Nanobody design against a Mesobacillus lipoprotein

The target was a small peptidoglycan-associated lipoprotein from Mesobacillus, possibly a single domain of it. The site was a helical surface together with neighbouring strands and loops. All structures and effects described here came from computational prediction, and real binding may differ.

Target sequence: MELNEDIKQIVFFSDDENYKQEASYYDAIIELKKEYPAEFENIVVISAANANKYYDLFKVNKFPAILIVHQEQVLANVNGIVSKDQIIEPLSAVLNND

Starting nanobody: QVQLVESGGGLVQAGGSLRLACIASGRTSDVYVYAWFRQAPGKEREFVAAINTLIDRTYYGESVKGRFTISRDNAKNTVYLQMNRLKPEDTAVYFCAAAQKFADDLTLPSNYDFWGQGTQVTVSS

Structure prediction before any mutation:
């Protein structure tokens, strides 16, 4: 998976086997894409089965998870079973800080 | 609002391959899941595969996992089902379905808002 270091990159770690628990993440992505289309147009999706090869870089071991990454630094990390607003608020804060 | 038209069905020998297409038209920007279901005579509709349009995540029924591949061409509003290593038990009418919301269970026909007319797939030995 190749990340674009020129932008704040959205990375979504999705659990293939428990998609039912990801509804709040899908709803958040739909809403955020309306305000930040460039960042979400380039969303990178990684399956939980492949997440361990990215552990040293991203430190993700709870799924689902959504991160904002820029120049190999994690700027935001929301993980686990959370509400839509618990995803939108921290991501919006980072995306608004140009 | 969303119309679905399947094509690509036909007669094929066991072990062969077939590719189904489903062309979507209308308010397709609001579709979040496309799926294929199939129905053999005297049986209930069976979930085959689904694709999440938000992140292109794919889902498969156990009987087809490893043999069938669902995919999408967003520019053509078309969903495909590539069927490999076909068996006589794959014989059925295949239906394309679409949903305008994410549901708890993608395998339930009741969670899909729009349906195509179906295309017949017959696998002979």

Residues are numbered sequentially along each chain, not by an antibody scheme. At the start, the nanobody met the target through Tyr32 in CDR1, Leu54, Ile55, Arg57 and Tyr59 in CDR2, and Phe102, Asp105 and Leu106 in CDR3. Every replacement was in the nanobody, and each mutant was compared with the parent sequence, meaning the best design up to that point.

The first mutant changed tyrosine 32 to phenylalanine, asparagine 52 to glutamine and leucine 54 to phenylalanine, and predicted affinity decreased. In the parent, Tyr32 lay against the target's Ile30, Asn52 grazed its Tyr26, and Leu54 nestled among its Tyr26, Ile29 and Ile30. The mutant could not be placed reliably. A ring at 54 may have crowded this hydrophobic patch, but no replacement was tested alone.

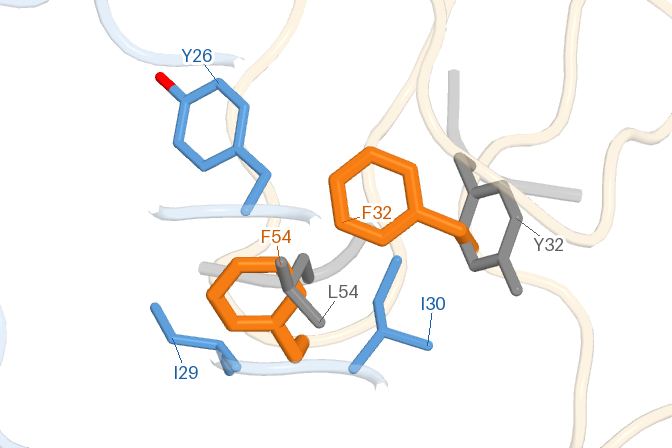
Leucine 54 to phenylalanine and tyrosine 32 to phenylalanine near the target's Tyr26, Ile29 and Ile30, with old side chains gray, new ones orange and target residues blue. Dashes in these pictures mark polar contacts in a single prediction; only those that persist from model to model count as bonds in the text.

Changing isoleucine 55 to histidine and leucine 106 to valine was predicted to weaken binding. Ile55 had rested on the target's Phe12, Tyr26 and Val45, a nonpolar surface probably ill suited to a polar ring. Leu106 had touched the target's Tyr19 and made a backbone hydrogen bond to it. No dependable model of the complex emerged.

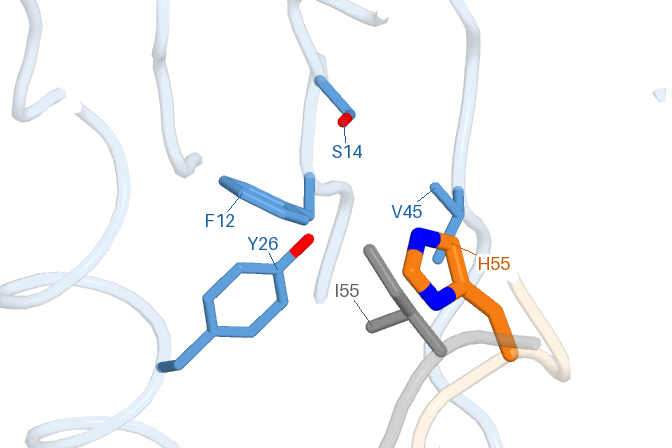
Isoleucine 55 to histidine beside the target's Phe12, Tyr26 and Val45.

Phenylalanine 102 to valine, on its own, had a large positive predicted effect. Valine kept the contact with the target's Tyr26, and the nanobody's Asp105 gained a salt bridge to the target's Lys20. Removing the bulky, rigid ring may have let CDR3 settle better against the helix. This mutant became the parent sequence.

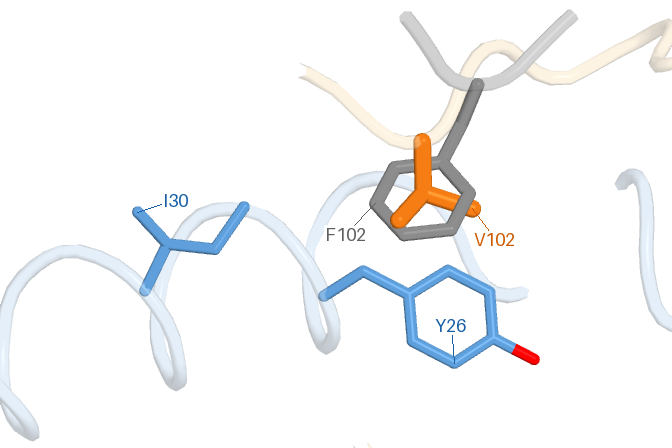
Phenylalanine 102 to valine beside the target's Tyr26 and Ile30.

With tyrosine 32 to arginine, predicted affinity decreased sharply. Tyrosine had leaned on the target's Ile30, whereas the mutant had no reliable binding position. A long, positively charged side chain plausibly suited neither that nonpolar residue nor the target's nearby Lys34.

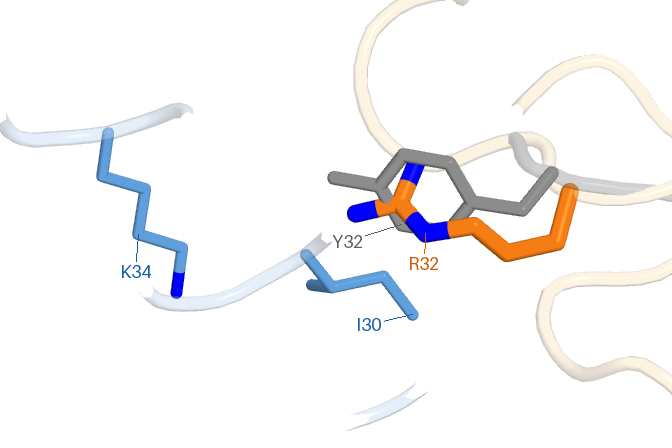
Tyrosine 32 to arginine near the target's Ile30 and Lys34.

For tyrosine 59 to isoleucine with aspartate 104 to valine, the predicted effect was negative. Ile59 still touched the target's Tyr19, and Val104 made a backbone hydrogen bond to it where aspartate had only brushed the surface. The nanobody's Arg57 formed a salt bridge with the target's Asp16 and its Ala103 reached the target's Ala23, while the bridge from Asp105 to the target's Lys20 disappeared. The contacts did not clearly explain the decline.

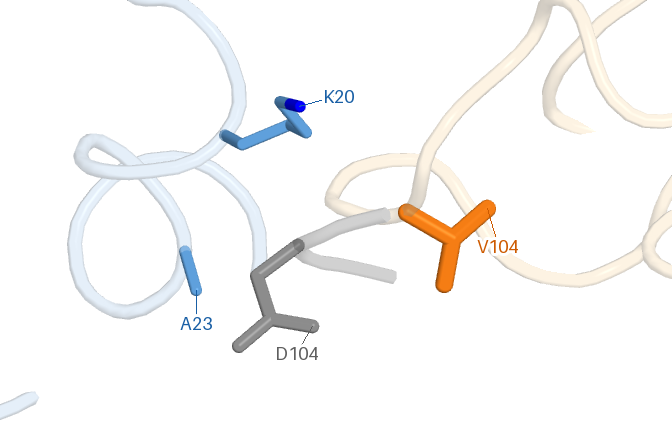
Aspartate 104 to valine near the target's Lys20 and Ala23.

Leucine 54 to methionine and valine 102 to methionine together left predicted affinity about the same. Met54 covered the target's Tyr26 and Ile30 and also Ile29, which leucine no longer reached, while Met102 stayed on Tyr26. The nanobody shifted, forming a salt bridge from its Asp30 to the target's Lys34 and bringing its Tyr32 against the target's Tyr26 and into a hydrogen bond with Asp27. The Asp105 salt bridge was lost. Flexible nonpolar side chains seemed tolerated here, but the parent sequence was kept.

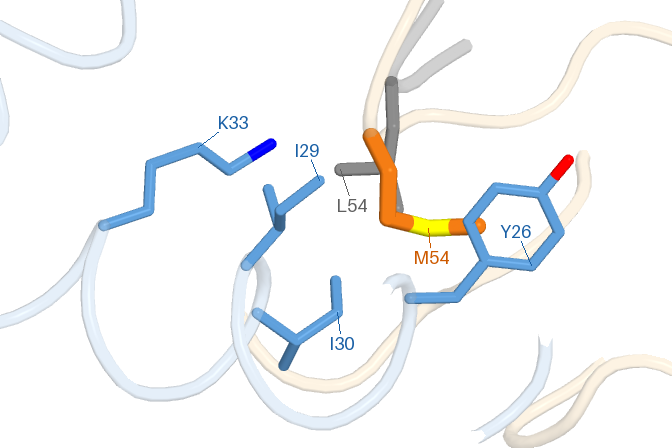
Leucine 54 to methionine beside the target's Tyr26, Ile29 and Ile30.

The mutant with isoleucine 55 to glycine and aspartate 104 to glutamate was predicted to bind much more weakly, and its position on the target was uncertain. Glycine left no side chain to cover the target's Phe12, Tyr26 and Val45. That seemed the likelier cause, since Asp104 had made only glancing contacts.

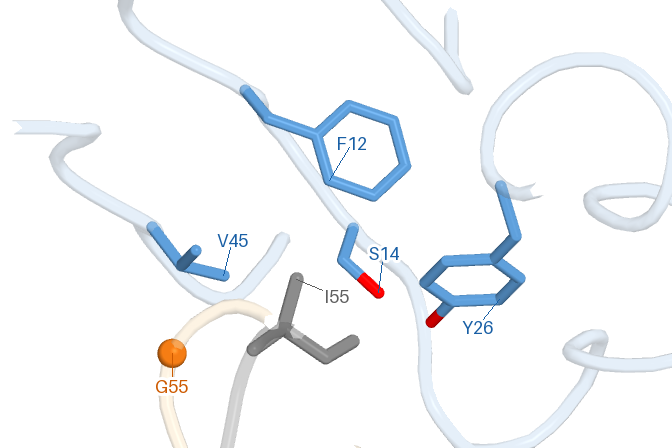
Isoleucine 55 to glycine beside the target's Phe12, Tyr26 and Val45.

Replacing leucine 54 with aspartate and arginine 57 with phenylalanine had a strongly negative predicted effect, with no trustworthy arrangement of the complex. Aspartate brought a charge to the spot where leucine had met the target's Tyr26 and Ile30. Phenylalanine could not supply arginine's side-chain hydrogen bonding at the target's Ser14. Either mismatch could have been responsible.

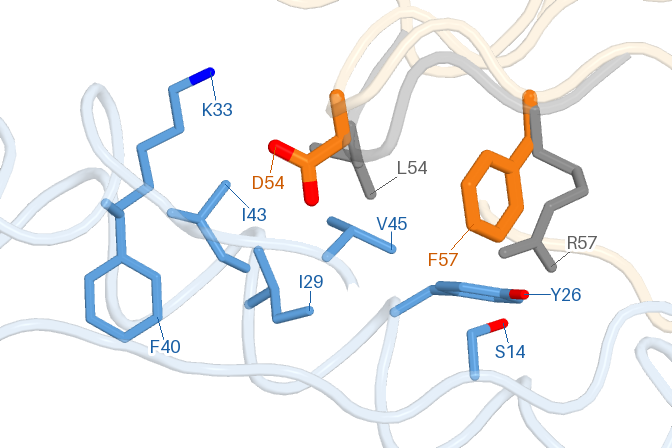
Arginine 57 to phenylalanine and leucine 54 to aspartate, laid onto the parent's pose near the target's Ser14, Tyr26 and Ile29.

Arginine 57 to asparagine with aspartate 104 to serine was predicted to strengthen binding. Asn57 kept the hydrogen bond to the target's Ser14 but gave up contact with Asp16. Ser104 lightly touched the target's Tyr19 and Lys20, and the nanobody's Leu54 regained the target's Ile29. Smaller polar side chains may have allowed a closer fit. Both replacements entered the parent sequence.

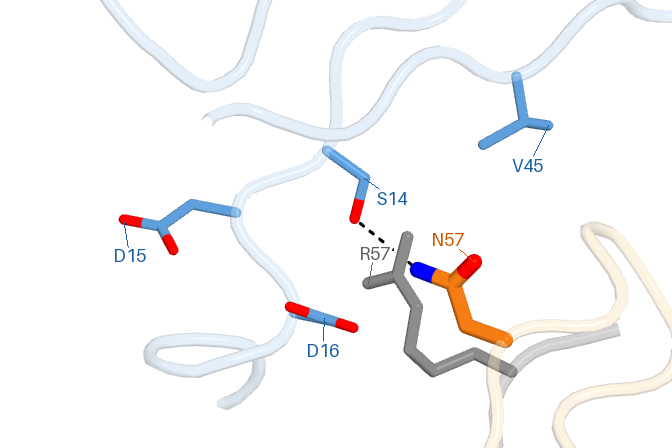
Arginine 57 to asparagine near the target's Ser14 and Asp16.

Aspartate 56 to glycine and leucine 106 to isoleucine made no appreciable difference to predicted affinity. Neither residue at 56 engaged the target consistently, and Ile106 reproduced leucine's packing and backbone hydrogen bond with the target's Tyr19, as might be expected of a similarly sized aliphatic residue. The parent sequence stayed unchanged.

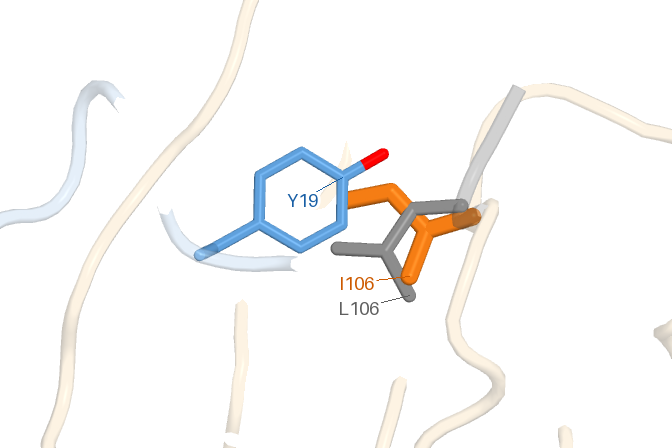
Leucine 106 to isoleucine beside the target's Tyr19.

When tyrosine 32 was changed to serine, lysine 101 to arginine and leucine 108 to aspartate, predicted affinity increased. Arg101 formed a salt bridge with the target's Asp27, where lysine had made no lasting contact. Ser32 only skimmed the target's Ile30, and position 108 remained outside the interface. Ser104 settled against the target's Lys20 as Asp105 lost its packing and salt bridge there. The new charge pair was a plausible source of the gain, though it was not isolated. All three replacements were carried forward.

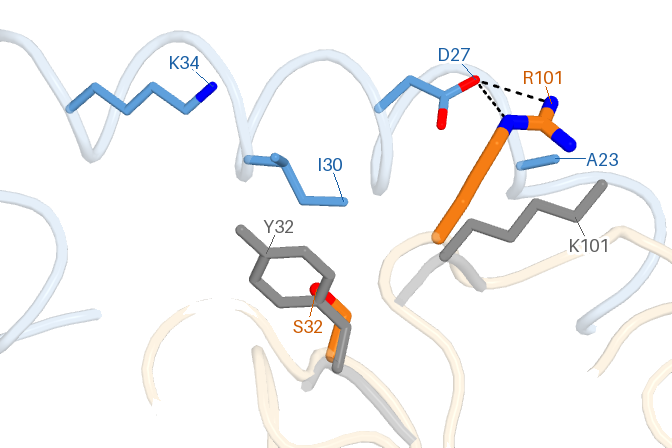
Lysine 101 to arginine and tyrosine 32 to serine near the target's Asp27 and Ile30.

Combining asparagine 52 to leucine, leucine 54 to isoleucine and valine 102 to proline was predicted to weaken binding greatly. All three parent residues had been at or near the target's Tyr26, and the mutant could not be positioned with confidence. Proline may have distorted CDR3, or the different branching of Ile54 may have spoiled its fit.

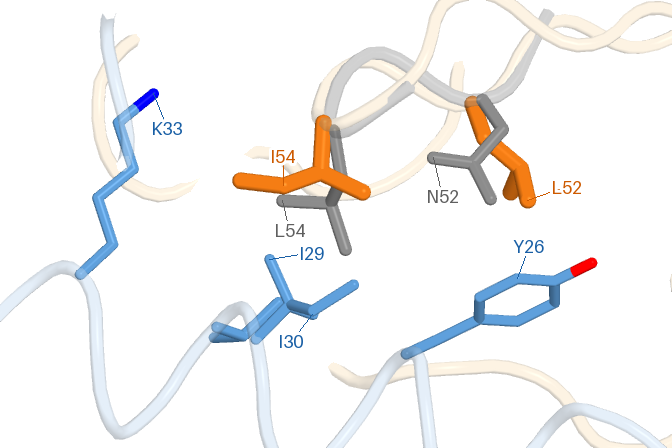
Leucine 54 to isoleucine and asparagine 52 to leucine near the target's Tyr26, Ile29 and Ile30.

Reverting valine 102 to phenylalanine and serine 104 to aspartate caused a large decrease in predicted affinity. Phe102 touched the target's Tyr19 as well as Tyr26, but Asp104 exchanged serine's close contact with the target's Lys20 for marginal ones. The result agreed with the earlier preference for valine, despite the ring's wider reach.

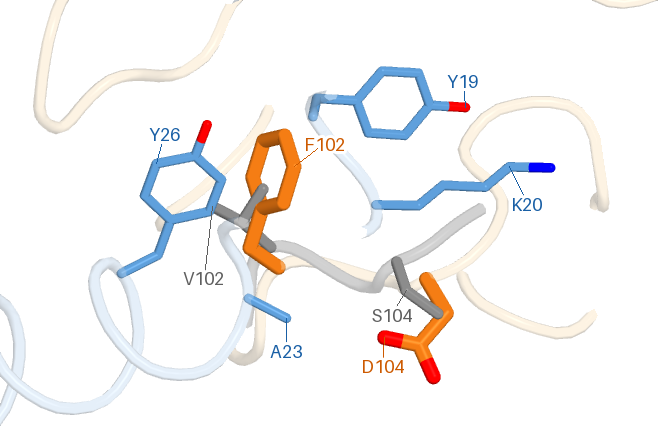
Valine 102 to phenylalanine and serine 104 to aspartate near the target's Tyr19, Lys20 and Tyr26.

The predicted effect of isoleucine 55 to valine with arginine 101 to tyrosine was strongly negative. The shorter Val55 held the target's Phe12 and Val45 but no longer reached Tyr26. Tyr101 lay against the target's Ile30 in place of the salt bridge to Asp27, and Ser104 lost its packing on the target's Lys20. The new nonpolar contact apparently could not offset these losses.

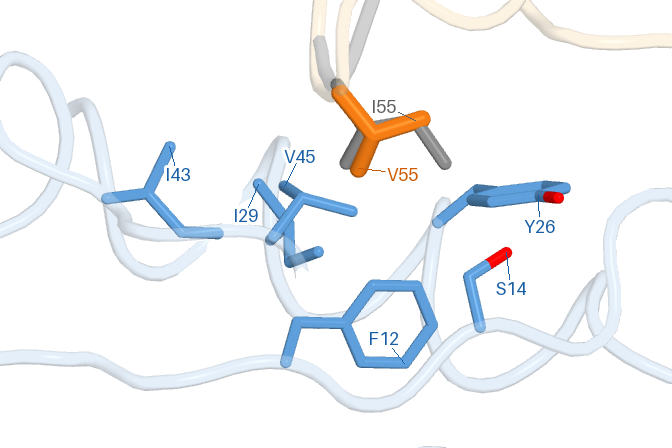
Isoleucine 55 to valine beside the target's Phe12, Tyr26 and Val45.

Serine 104 to glutamine with aspartate 105 to tyrosine decreased predicted affinity. Both new side chains rested on the target's Lys20, which Asp105 had only grazed, so lost contacts did not account for the result. The extra bulk may have been awkward for the loop.

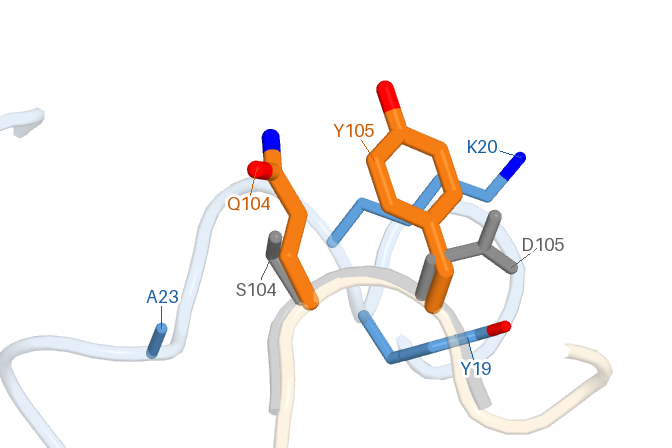
Serine 104 to glutamine and aspartate 105 to tyrosine near the target's Tyr19 and Lys20.

Serine 104 to leucine and aspartate 105 to glutamate were together predicted to weaken binding. Leu104 kept contact with the target's Lys20 and added a backbone hydrogen bond to its Tyr19, while Glu105 formed a salt bridge with Lys20. These favorable-looking contacts left the decline unexplained, although both side chains had again grown larger.

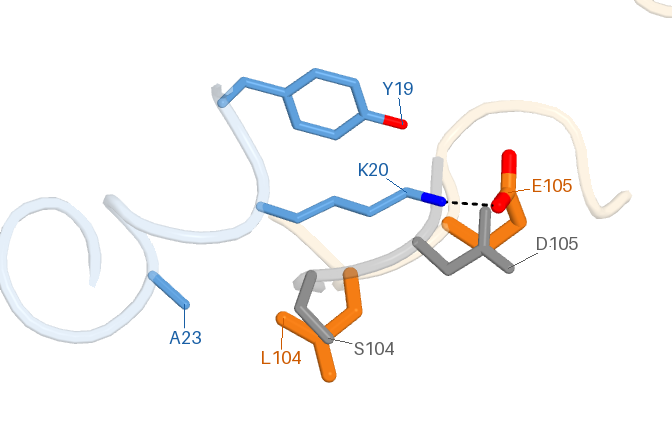
Serine 104 to leucine and aspartate 105 to glutamate near the target's Tyr19 and Lys20.

Asparagine 57 to arginine, serine 104 to aspartate and asparagine 111 to aspartate had a negative predicted effect. Arg57 kept the hydrogen bond to the target's Ser14 and recovered contact with Asp16, but Asp104 sat only loosely against the target's Lys20. Position 111 had no persistent contact in either form. Undoing the earlier replacements at 57 and 104 probably undid their benefit.

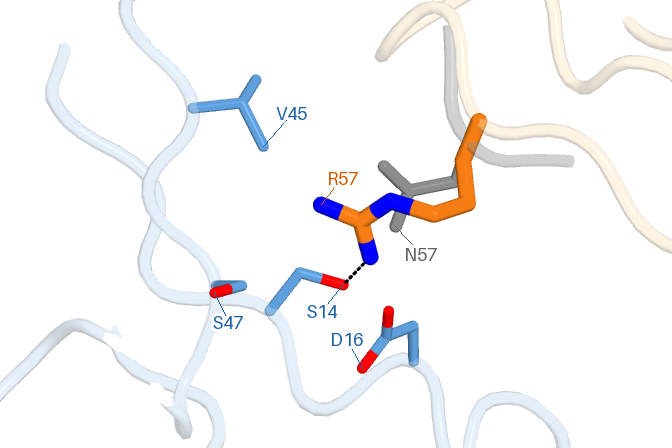
Asparagine 57 to arginine near the target's Ser14 and Asp16.

The best design overall carried tyrosine 32 to serine, arginine 57 to asparagine, lysine 101 to arginine, phenylalanine 102 to valine, aspartate 104 to serine and leucine 108 to aspartate. It was predicted to bind far more strongly than the starting nanobody, and its interface was modelled with confidence.

Final nanobody: QVQLVESGGGLVQAGGSLRLACIASGRTSDVSVYAWFRQAPGKEREFVAAINTLIDNTYYGESVKGRFTISRDNAKNTVYLQMNRLKPEDTAVYFCAAAQRVASDLTDPSNYDFWGQGTQVTVSS

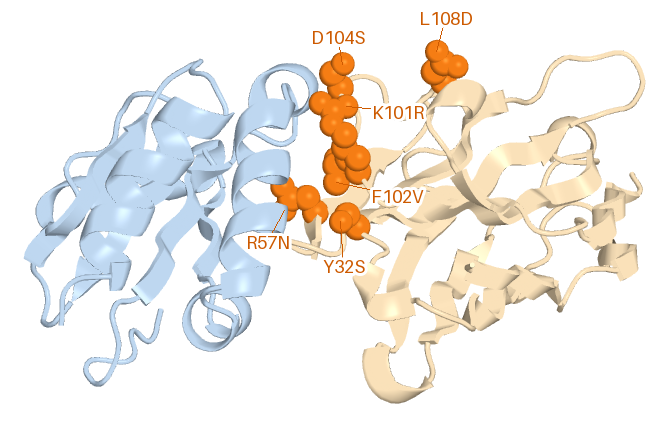
The whole final complex, with the target pale blue, the nanobody pale orange and side chains that differ from the start as orange spheres.

The predictions favored aliphatic side chains around the target's Tyr26: Leu54 reaching its Ile29 and Ile30, Ile55 spanning its Phe12 and Val45, and a compact Val102, with methionines tolerated together at 54 and 102. The target's Tyr19 was held by Tyr59 and by leucine or isoleucine at 106, which also supplied a backbone hydrogen bond. Around this core, the favored polar residues were Asn57 at the target's Ser14, Arg101 at its Asp27 and a small Ser104 at its Lys20.

The clearest residues to avoid were phenylalanine at 102 and arginine at 32, each compared in a single replacement. Evidence from combined replacements also argued against a charge or ring at 54, a smaller or polar residue at 55, and larger side chains at 104 and 105. Extra contacts, including a salt bridge to the target's Lys20, did not reliably increase predicted affinity.